A surface that mixes exposed hydrocarbon with charged side chains poses a double problem: a binder has to cover the greasy parts without leaving any charge cut off from both water and a partner. The site considered here, on the HTH-type transcriptional repressor YtrA from Coriobacteriia, was such a surface.

Target sequence: MFETLRVNDASGVPVWIQIRNHMLFLIRSGQLRPGDTLPTVRELAVRLGVNYNTIHKVYQDLETDGLVLSGRGKRSTIADIDREALALPDSPVDAVIGELVRVVRETGMTREDALARIGEALATLED

The starting design was an 80-residue minibinder: HDGLSPPEGERVNRQIEGILRKIMQIAEQLQAAADRVLARSSSDKARMEADNLLQNKIQVELILEVLLEEAEPAARRRAQ

The two are predicted to dock like this:
Amino acid sequence: MFETLRVNDASGVPVWIQIRNHMLFLIRSGQLRPGDTLPTVRELAVRLGVNYNTIHKVYQDLETDGLVLSGRGKRSTIADIDREALALPDSPVDAVIGELVRVVRETGMTREDALARIGEALATLED
Amino acid sequence: HDGLSPPEGERVNRQIEGILRKIMQIAEQLQAAADRVLARSSSDKARMEADNLLQNKIQVELILEVLLEEAEPAARRRAQ
């Protein structure tokens, strides 16, 4: 899951915000679950090629918001939180995701079959 | 394979492709909007507005990355 996290210095968004938003998305989507362990600050800083203090800031921000629990001498973990409270209202992408869900429901496809067709479509679009 | 006739499957594939194109276009539109905001002003308000637009762009790109990660194994299993 963290292997897809990439920092884009050309985006104009501060690096720590990019990392924070990626972690929020992983929590919101259910890929990071309550009790899951996070990489250490050092491990993630090395993986992303960013300053240690940048990752430290992200972890402190998430802890202050109650999304991450840290313990002395232990890895940080994901807190037991209400994921629905992280929803972004009126996002234009949420409306488009709703269209995708409706297509799957109207056709009666299984989740696996729907994901397979999505994967085929993504491969086509990268051409 | 998924209970759809070939014409139904082709229609569904076109719908899914169109929806995925909309998602990709939203990311491009958010970048362009941020660029326009910064081209008009260098104020702190303009920088905050551009930062919000770019945060949303990153969220859209992450959705596509997650879909790719989830969909690739399913596509391989279906092909087998």

Every structure and effect on binding below came from a prediction model, so each is presumably a sensible guess, but none was measured.

At the start, binder helix 1 laid Ile16, Ile19, Leu20 and Ile23 against the target helices carrying Val96, Leu100, Ile118 and Leu122. Helix 2 ran from target Val13 past Val93 to Leu115, while Asp2, in the binder's N-terminal loop, paired with target Arg117. Each variant was built on the best design so far, called the reference, and compared with it.

The first variant combined L20K in helix 1 with L62F and E70K in helix 2, and it ranked lower. Binder Leu20 had nestled among target Ile118, Ala121, Leu122 and Leu125, whereas the other two positions only grazed the target. Burying a lysine's charge there was the likeliest problem, but the variant could not be placed reliably and no mutation was isolated.

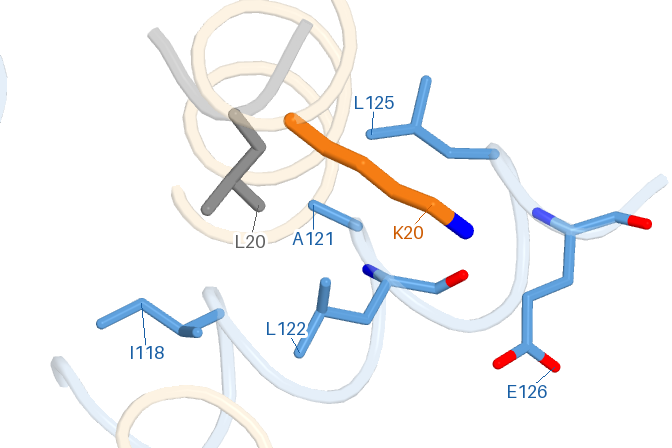
L20K overlaid on the earlier pose near target Ile118, Leu122 and Leu125, with the old side chain gray, the new one orange and target residues blue. Dashes in these pictures mark polar contacts in a single prediction; the text follows the consensus of the predictions, so the two can differ.

L68K, in helix 2, gave a better predicted binder. The leucine had rested on target Leu122; the lysine instead formed a salt bridge with target Glu126. Its long, flexible chain apparently suited a spot where hydrophobic surface gave way to an acid. This variant became the reference.

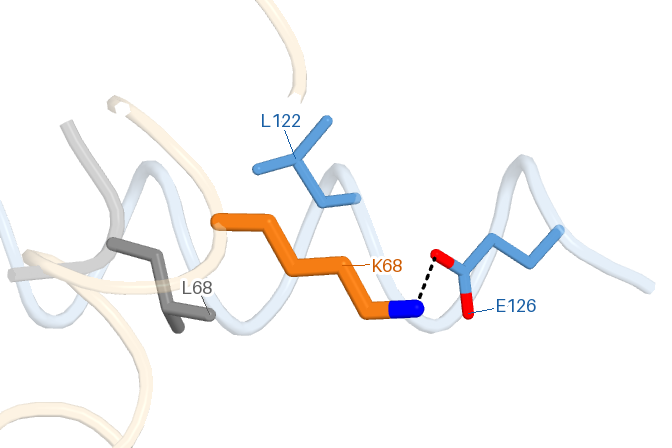
L68K with target Leu122 and Glu126.

N13Q, in helix 1, was predicted to be helpful and was carried forward. Asparagine already hydrogen-bonded to target Arg117. Glutamine kept that bond, added one to the arginine's backbone and lay against the residue, probably because its extra methylene gave the amide more reach.

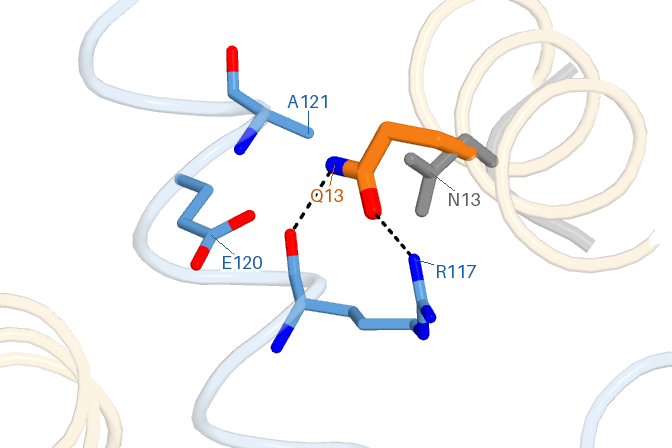
N13Q with target Arg117, Glu120 and Ala121.

With I58D, in helix 2, the rank hardly moved and the reference stayed. Neither side chain held a persistent target contact in this comparison, which may explain why so drastic a chemical change was tolerated, although the binder's pose shifted.

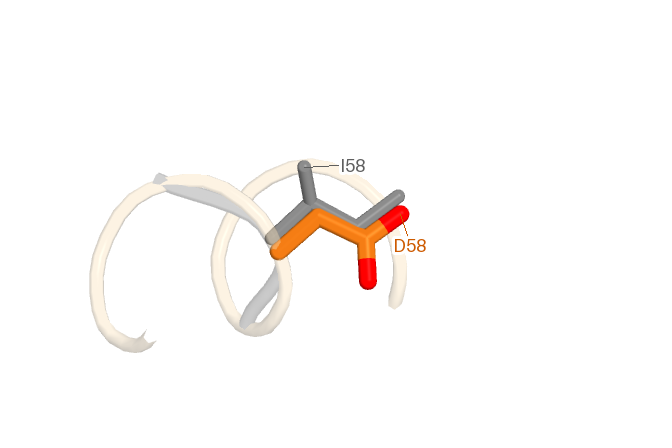
I58D, with the old binder overlaid on the new pose and no target residue near enough to draw.

E17H, R21I and I26V, all in helix 1, were together predicted to be harmless but were not kept. Binder position 17 moved from target Ala121 and Thr124 to Leu125, which the new Ile21 also covered. The smaller Val26 held target Pro92 and Val93 but let go of Val96, so gains and losses may have cancelled.

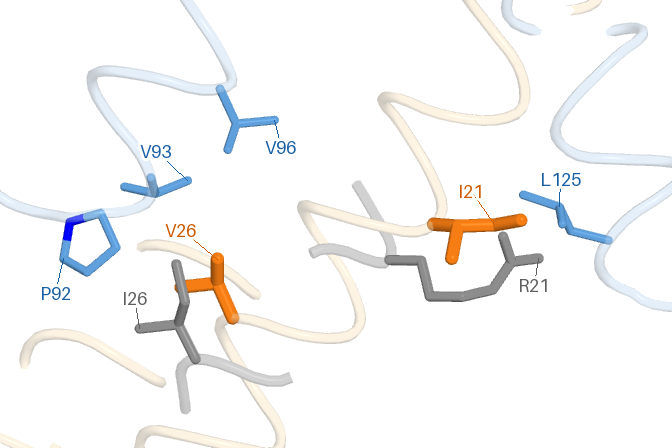
I26V and R21I with target Pro92, Val93, Val96 and Leu125.

Combining I26L in helix 1 with N56Y and L67V in helix 2 left the rank about the same. Binder Tyr56 reached target Ser91, Pro92 and Val93, where asparagine had made no lasting contact. Binder Leu26 lost target Val96, and position 67 remained marginal. The added aromatic contact brought no net advantage in this company, and the reference stood.

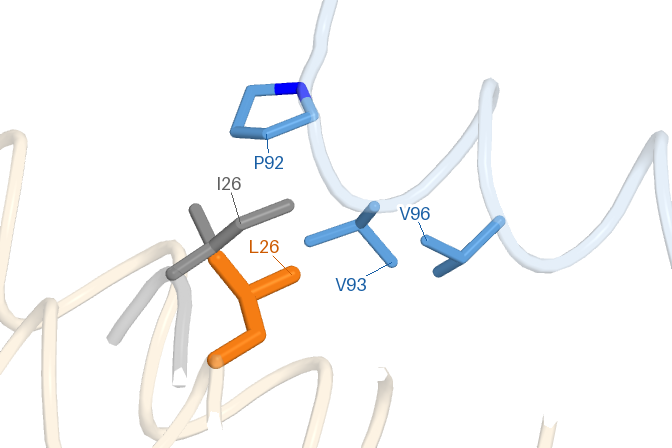
I26L with target Pro92, Val93 and Val96.

A variant carrying R21K in helix 1 and Q55I and A71G in helix 2 ranked higher. Binder Ile55 kept glutamine's contact with target Asn21 and added the hydrophobic Ile17. Positions 21 and 71 only brushed the target before and after, but binder Ala75 now settled on target Ala116. Better nonpolar packing at 55 or a closer approach allowed by glycine could have contributed. All three mutations entered the reference.

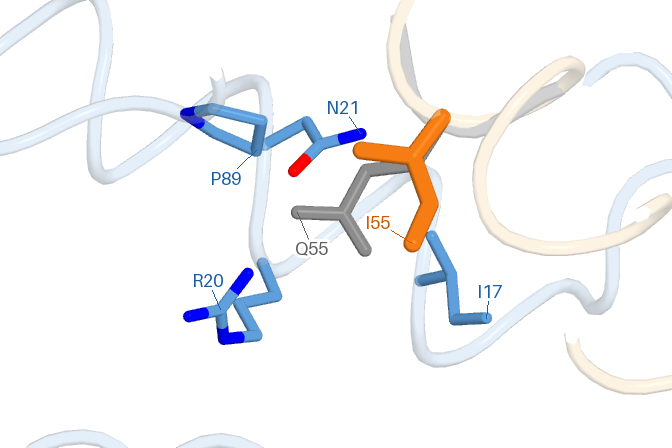
Q55I with target Ile17, Arg20, Asn21 and Pro89.

Q13N in helix 1, with Q59M and V66L in helix 2, made a poorer predicted binder. Binder Asn13 gave up the packing and backbone hydrogen bond at target Arg117. Leu66 lost valine's contact with target Phe25, which binder Met59 merely skimmed. The result agreed with the earlier preference for glutamine at 13, though the other mutations may have shared the blame.

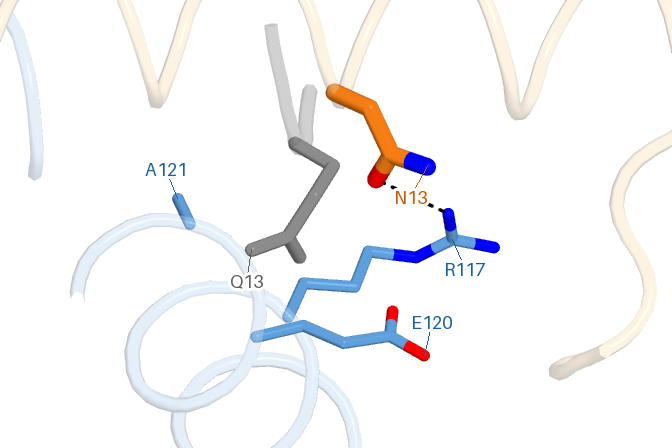
Q13N with target Arg117, Glu120 and Ala121.

On its own, Q59V was predicted to be harmful. Glutamine had lightly touched target Asn21, Leu88 and Pro89; valine leaned on target Phe25 instead, and binder Ile63 lost target Val93. These contacts did not clearly explain the drop.

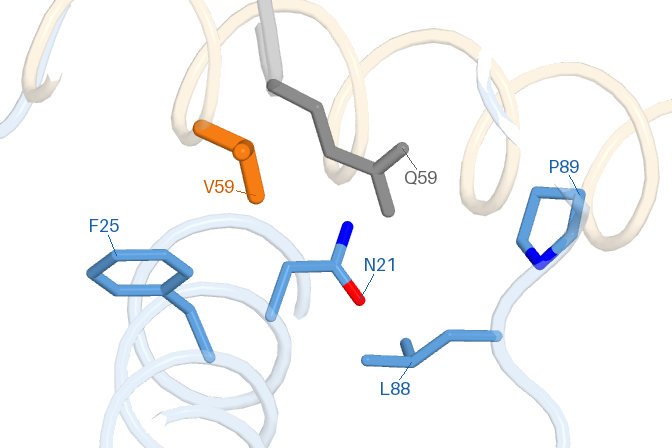
Q59V with target Asn21, Phe25, Leu88 and Pro89.

D2K in the loop, joined by K68L and E70N in helix 2, ranked far lower. The salt bridges from binder Asp2 to target Arg117 and from binder Lys68 to target Glu126 both disappeared, with the leucine returning to target Leu122. Binder positions 70, 74 and 75 also loosened around target Leu115 and Ala116. Lost charge pairing was a plausible cause, but the cost could not be divided among the mutations.

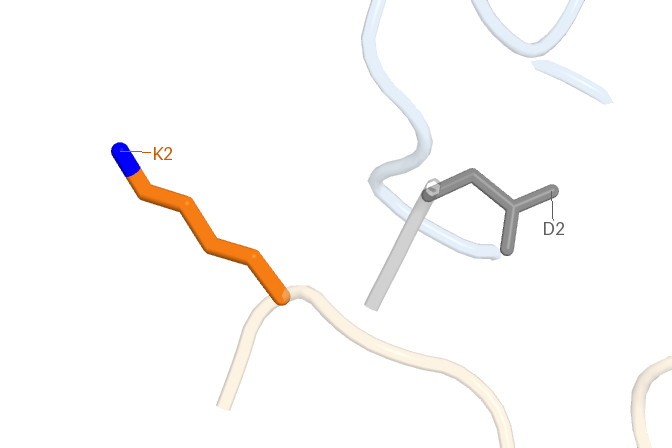
D2K, with the old binder overlaid on the new pose and no target residue within drawing range.

G71Y, in helix 2, produced a much poorer predicted binder. Tyrosine pressed on target Ala116 and Gly119, which glycine had scarcely reached, but binder Ala74 and Ala75 lost their contacts on that same target helix. The ring probably acted as a wedge where small side chains had let the helices lie close.

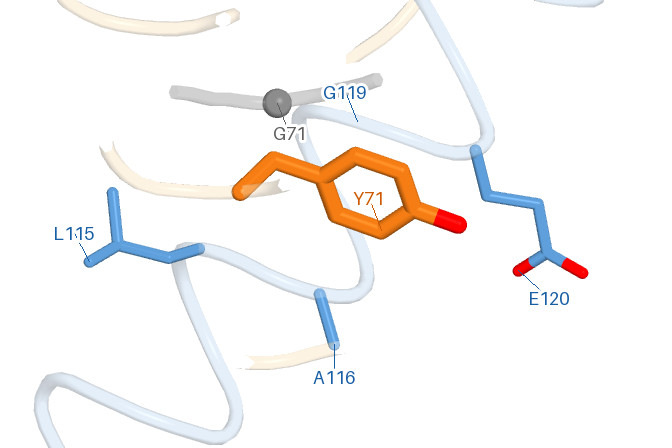
G71Y with target Leu115, Ala116, Gly119 and Glu120.

In helix 1, I23L was predicted to be harmless and was not adopted. The side chain kept target Val96 and exchanged Val93 for Ile97, suggesting that this hydrophobic patch accepted either isomer. Binder Ile63 again lost target Val93, so that loss alone was unlikely to account for the Q59V result.

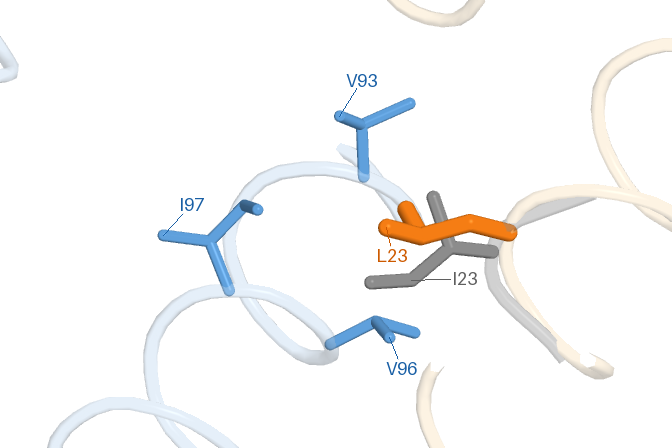
I23L with target Val93, Val96 and Ile97.

The helix 1 reversion K21R ranked level with the reference, and lysine stayed. Both side chains only grazed target Leu125. The earlier gain from three mutations therefore probably came from Q55I, A71G or both.

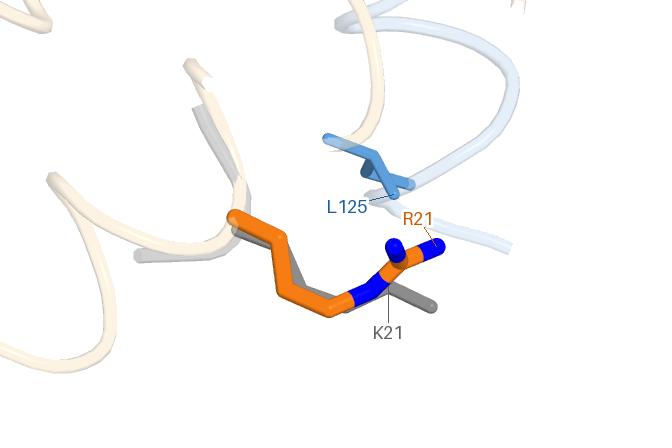
K21R with target Leu125.

When I23L and Q59V were combined with L62N in helix 2, the result was an equivalent predicted binder, and the reference was unchanged. Binder Leu23 and Val59 repeated their earlier contacts, while position 62 traded packing on target His22 for a hydrogen bond to the backbone of target Thr4. That bond may have offset the cost of Q59V, but L62N was never tested alone.

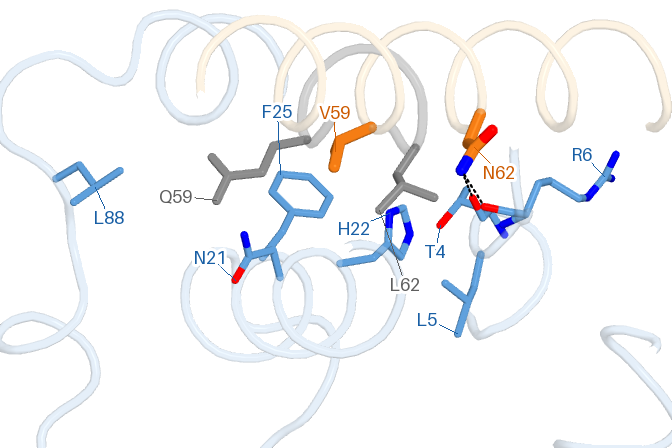
L62N and Q59V with target Thr4, Asn21, His22 and Phe25.

E17V, in helix 1, made no real difference to the rank and was set aside. Glutamate had lain against target Ala121 and Thr124, and valine lay against Ala121 and Leu125. With no salt bridge to lose, the charge seemed dispensable.

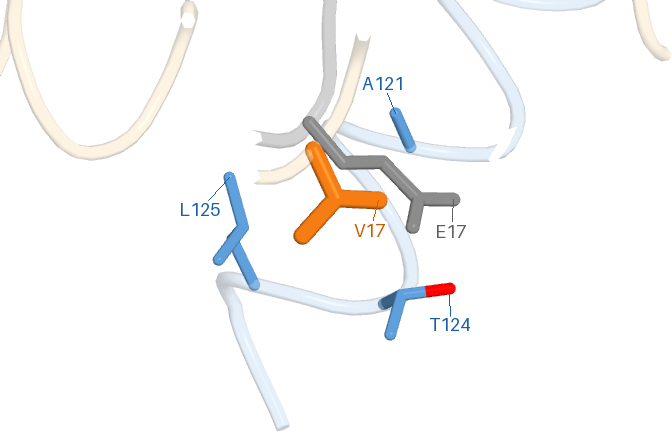
E17V with target Ala121, Thr124 and Leu125.

I19W, also in helix 1, was predicted to be very harmful. Tryptophan kept isoleucine's contacts with target Glu99 and Leu100 and added Val96 and Val103. However, binder Lys22 lost its salt bridge to target Glu99, and binder Val12 left target Thr107. The bulky indole apparently gained its contacts by disturbing the fit around it.

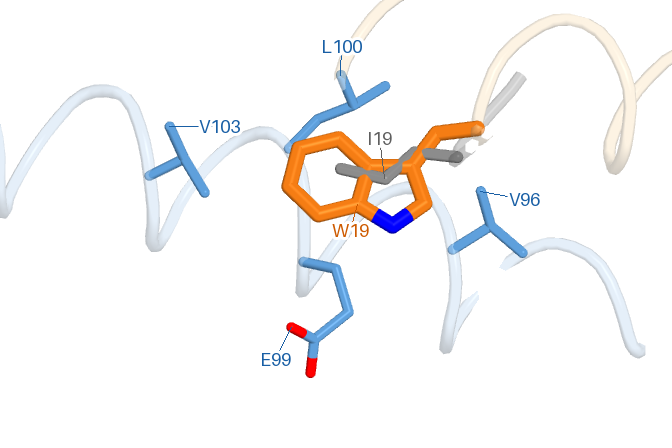
I19W with target Val96, Glu99, Leu100 and Val103.

The E17P variant ranked far lower. Proline kept target Ala121 and lost Thr124, much as the tolerated valine had, but binder Asp2 and Gly9 also lost their bonds to target Arg117. Proline lacks the backbone NH needed for helical hydrogen bonding, so it probably distorted helix 1 and displaced the segment before it.

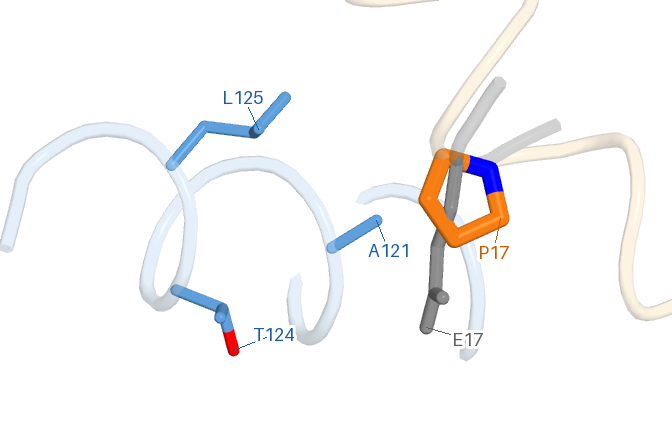
E17P with target Ala121, Thr124 and Leu125.

Farther along helix 1, L30F was predicted to be harmless and was not retained. Leucine had no regular partner on the target, whereas phenylalanine reached target Pro92. This contact at the rim seemed to add little.

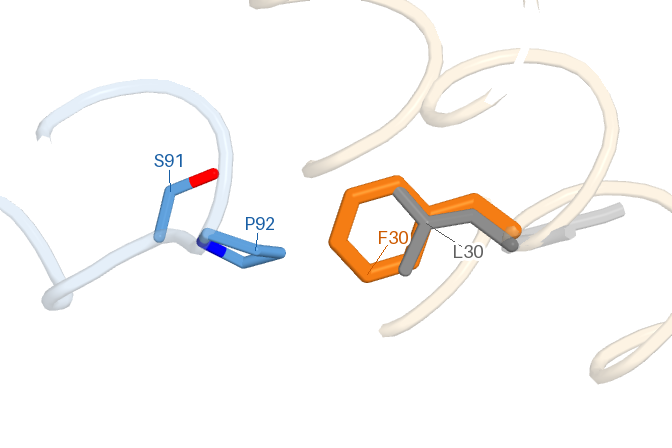
L30F with target Ser91 and Pro92.

I16F in helix 1, together with L54S and I58T in helix 2, yielded a poorer predicted binder. Phenylalanine extended isoleucine's contacts with target Leu100, Arg117 and Ile118 to Val103, Val104 and Met109, but binder Gln13 lost its hydrogen bonds to Arg117. Binder Ser54 stayed on target Val13, while Thr58 left target Val13 and Gln18 for Asn21. Either crowding by the ring or thinner hydrophobic cover from helix 2 could have been responsible.

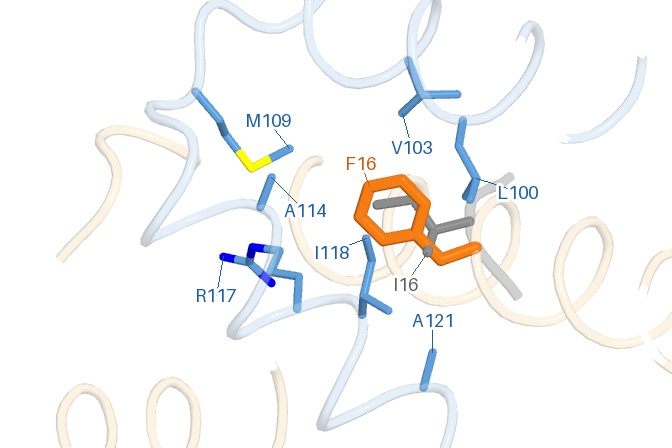
I16F with target Leu100, Val103, Met109, Arg117 and Ile118.

The best design overall carried N13Q, R21K, Q55I, L68K and A71G. It ranked far higher than the start, and its interface was predicted with confidence.

Final sequence: HDGLSPPEGERVQRQIEGILKKIMQIAEQLQAAADRVLARSSSDKARMEADNLLINKIQVELILEVLKEEGEPAARRRAQ

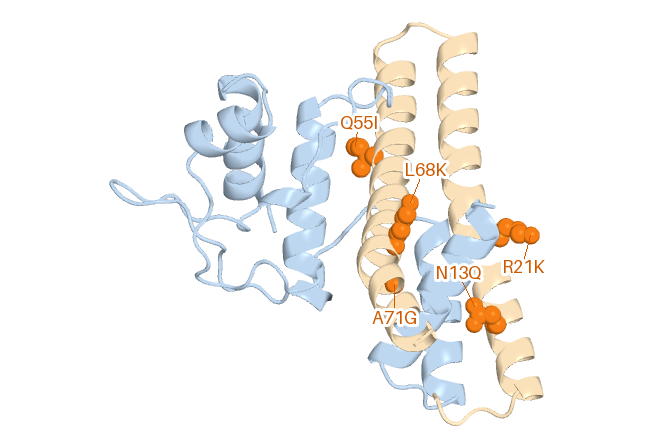
The final complex, with the target pale blue, the binder pale orange and side chains that differ from the start as orange spheres.

For this target, the predictions favored an aliphatic core bordered by well-matched polar groups. Binder Ile16, Ile19, Leu20 and Ile23 covered target Val93, Val96, Leu100, Ile118 and Leu122, while binder Ile55, Ile63 and Val66 extended the cover to target Ile17 and Phe25. Around that core, the best-supported choices were glutamine at binder position 13 for target Arg117 and lysine at 68 for target Glu126. The favored design also kept salt bridges from binder Asp2, Lys22, Arg77 and Arg78 to target Arg117, Glu99, Glu112 and Glu120, respectively, and small residues at binder positions 71, 74 and 75.

Binder positions 17, 21, 23 and 30 allowed some variety. The predictions disfavored proline at 17, large rings at 19 and 71, and valine at 59 on its own; combined mutations cast less certain doubt on lysine at 2 or 20 and phenylalanine at 16. Extra contact from one large side chain was a poor trade when it cost its neighbors their hydrogen bonds, salt bridges or close packing.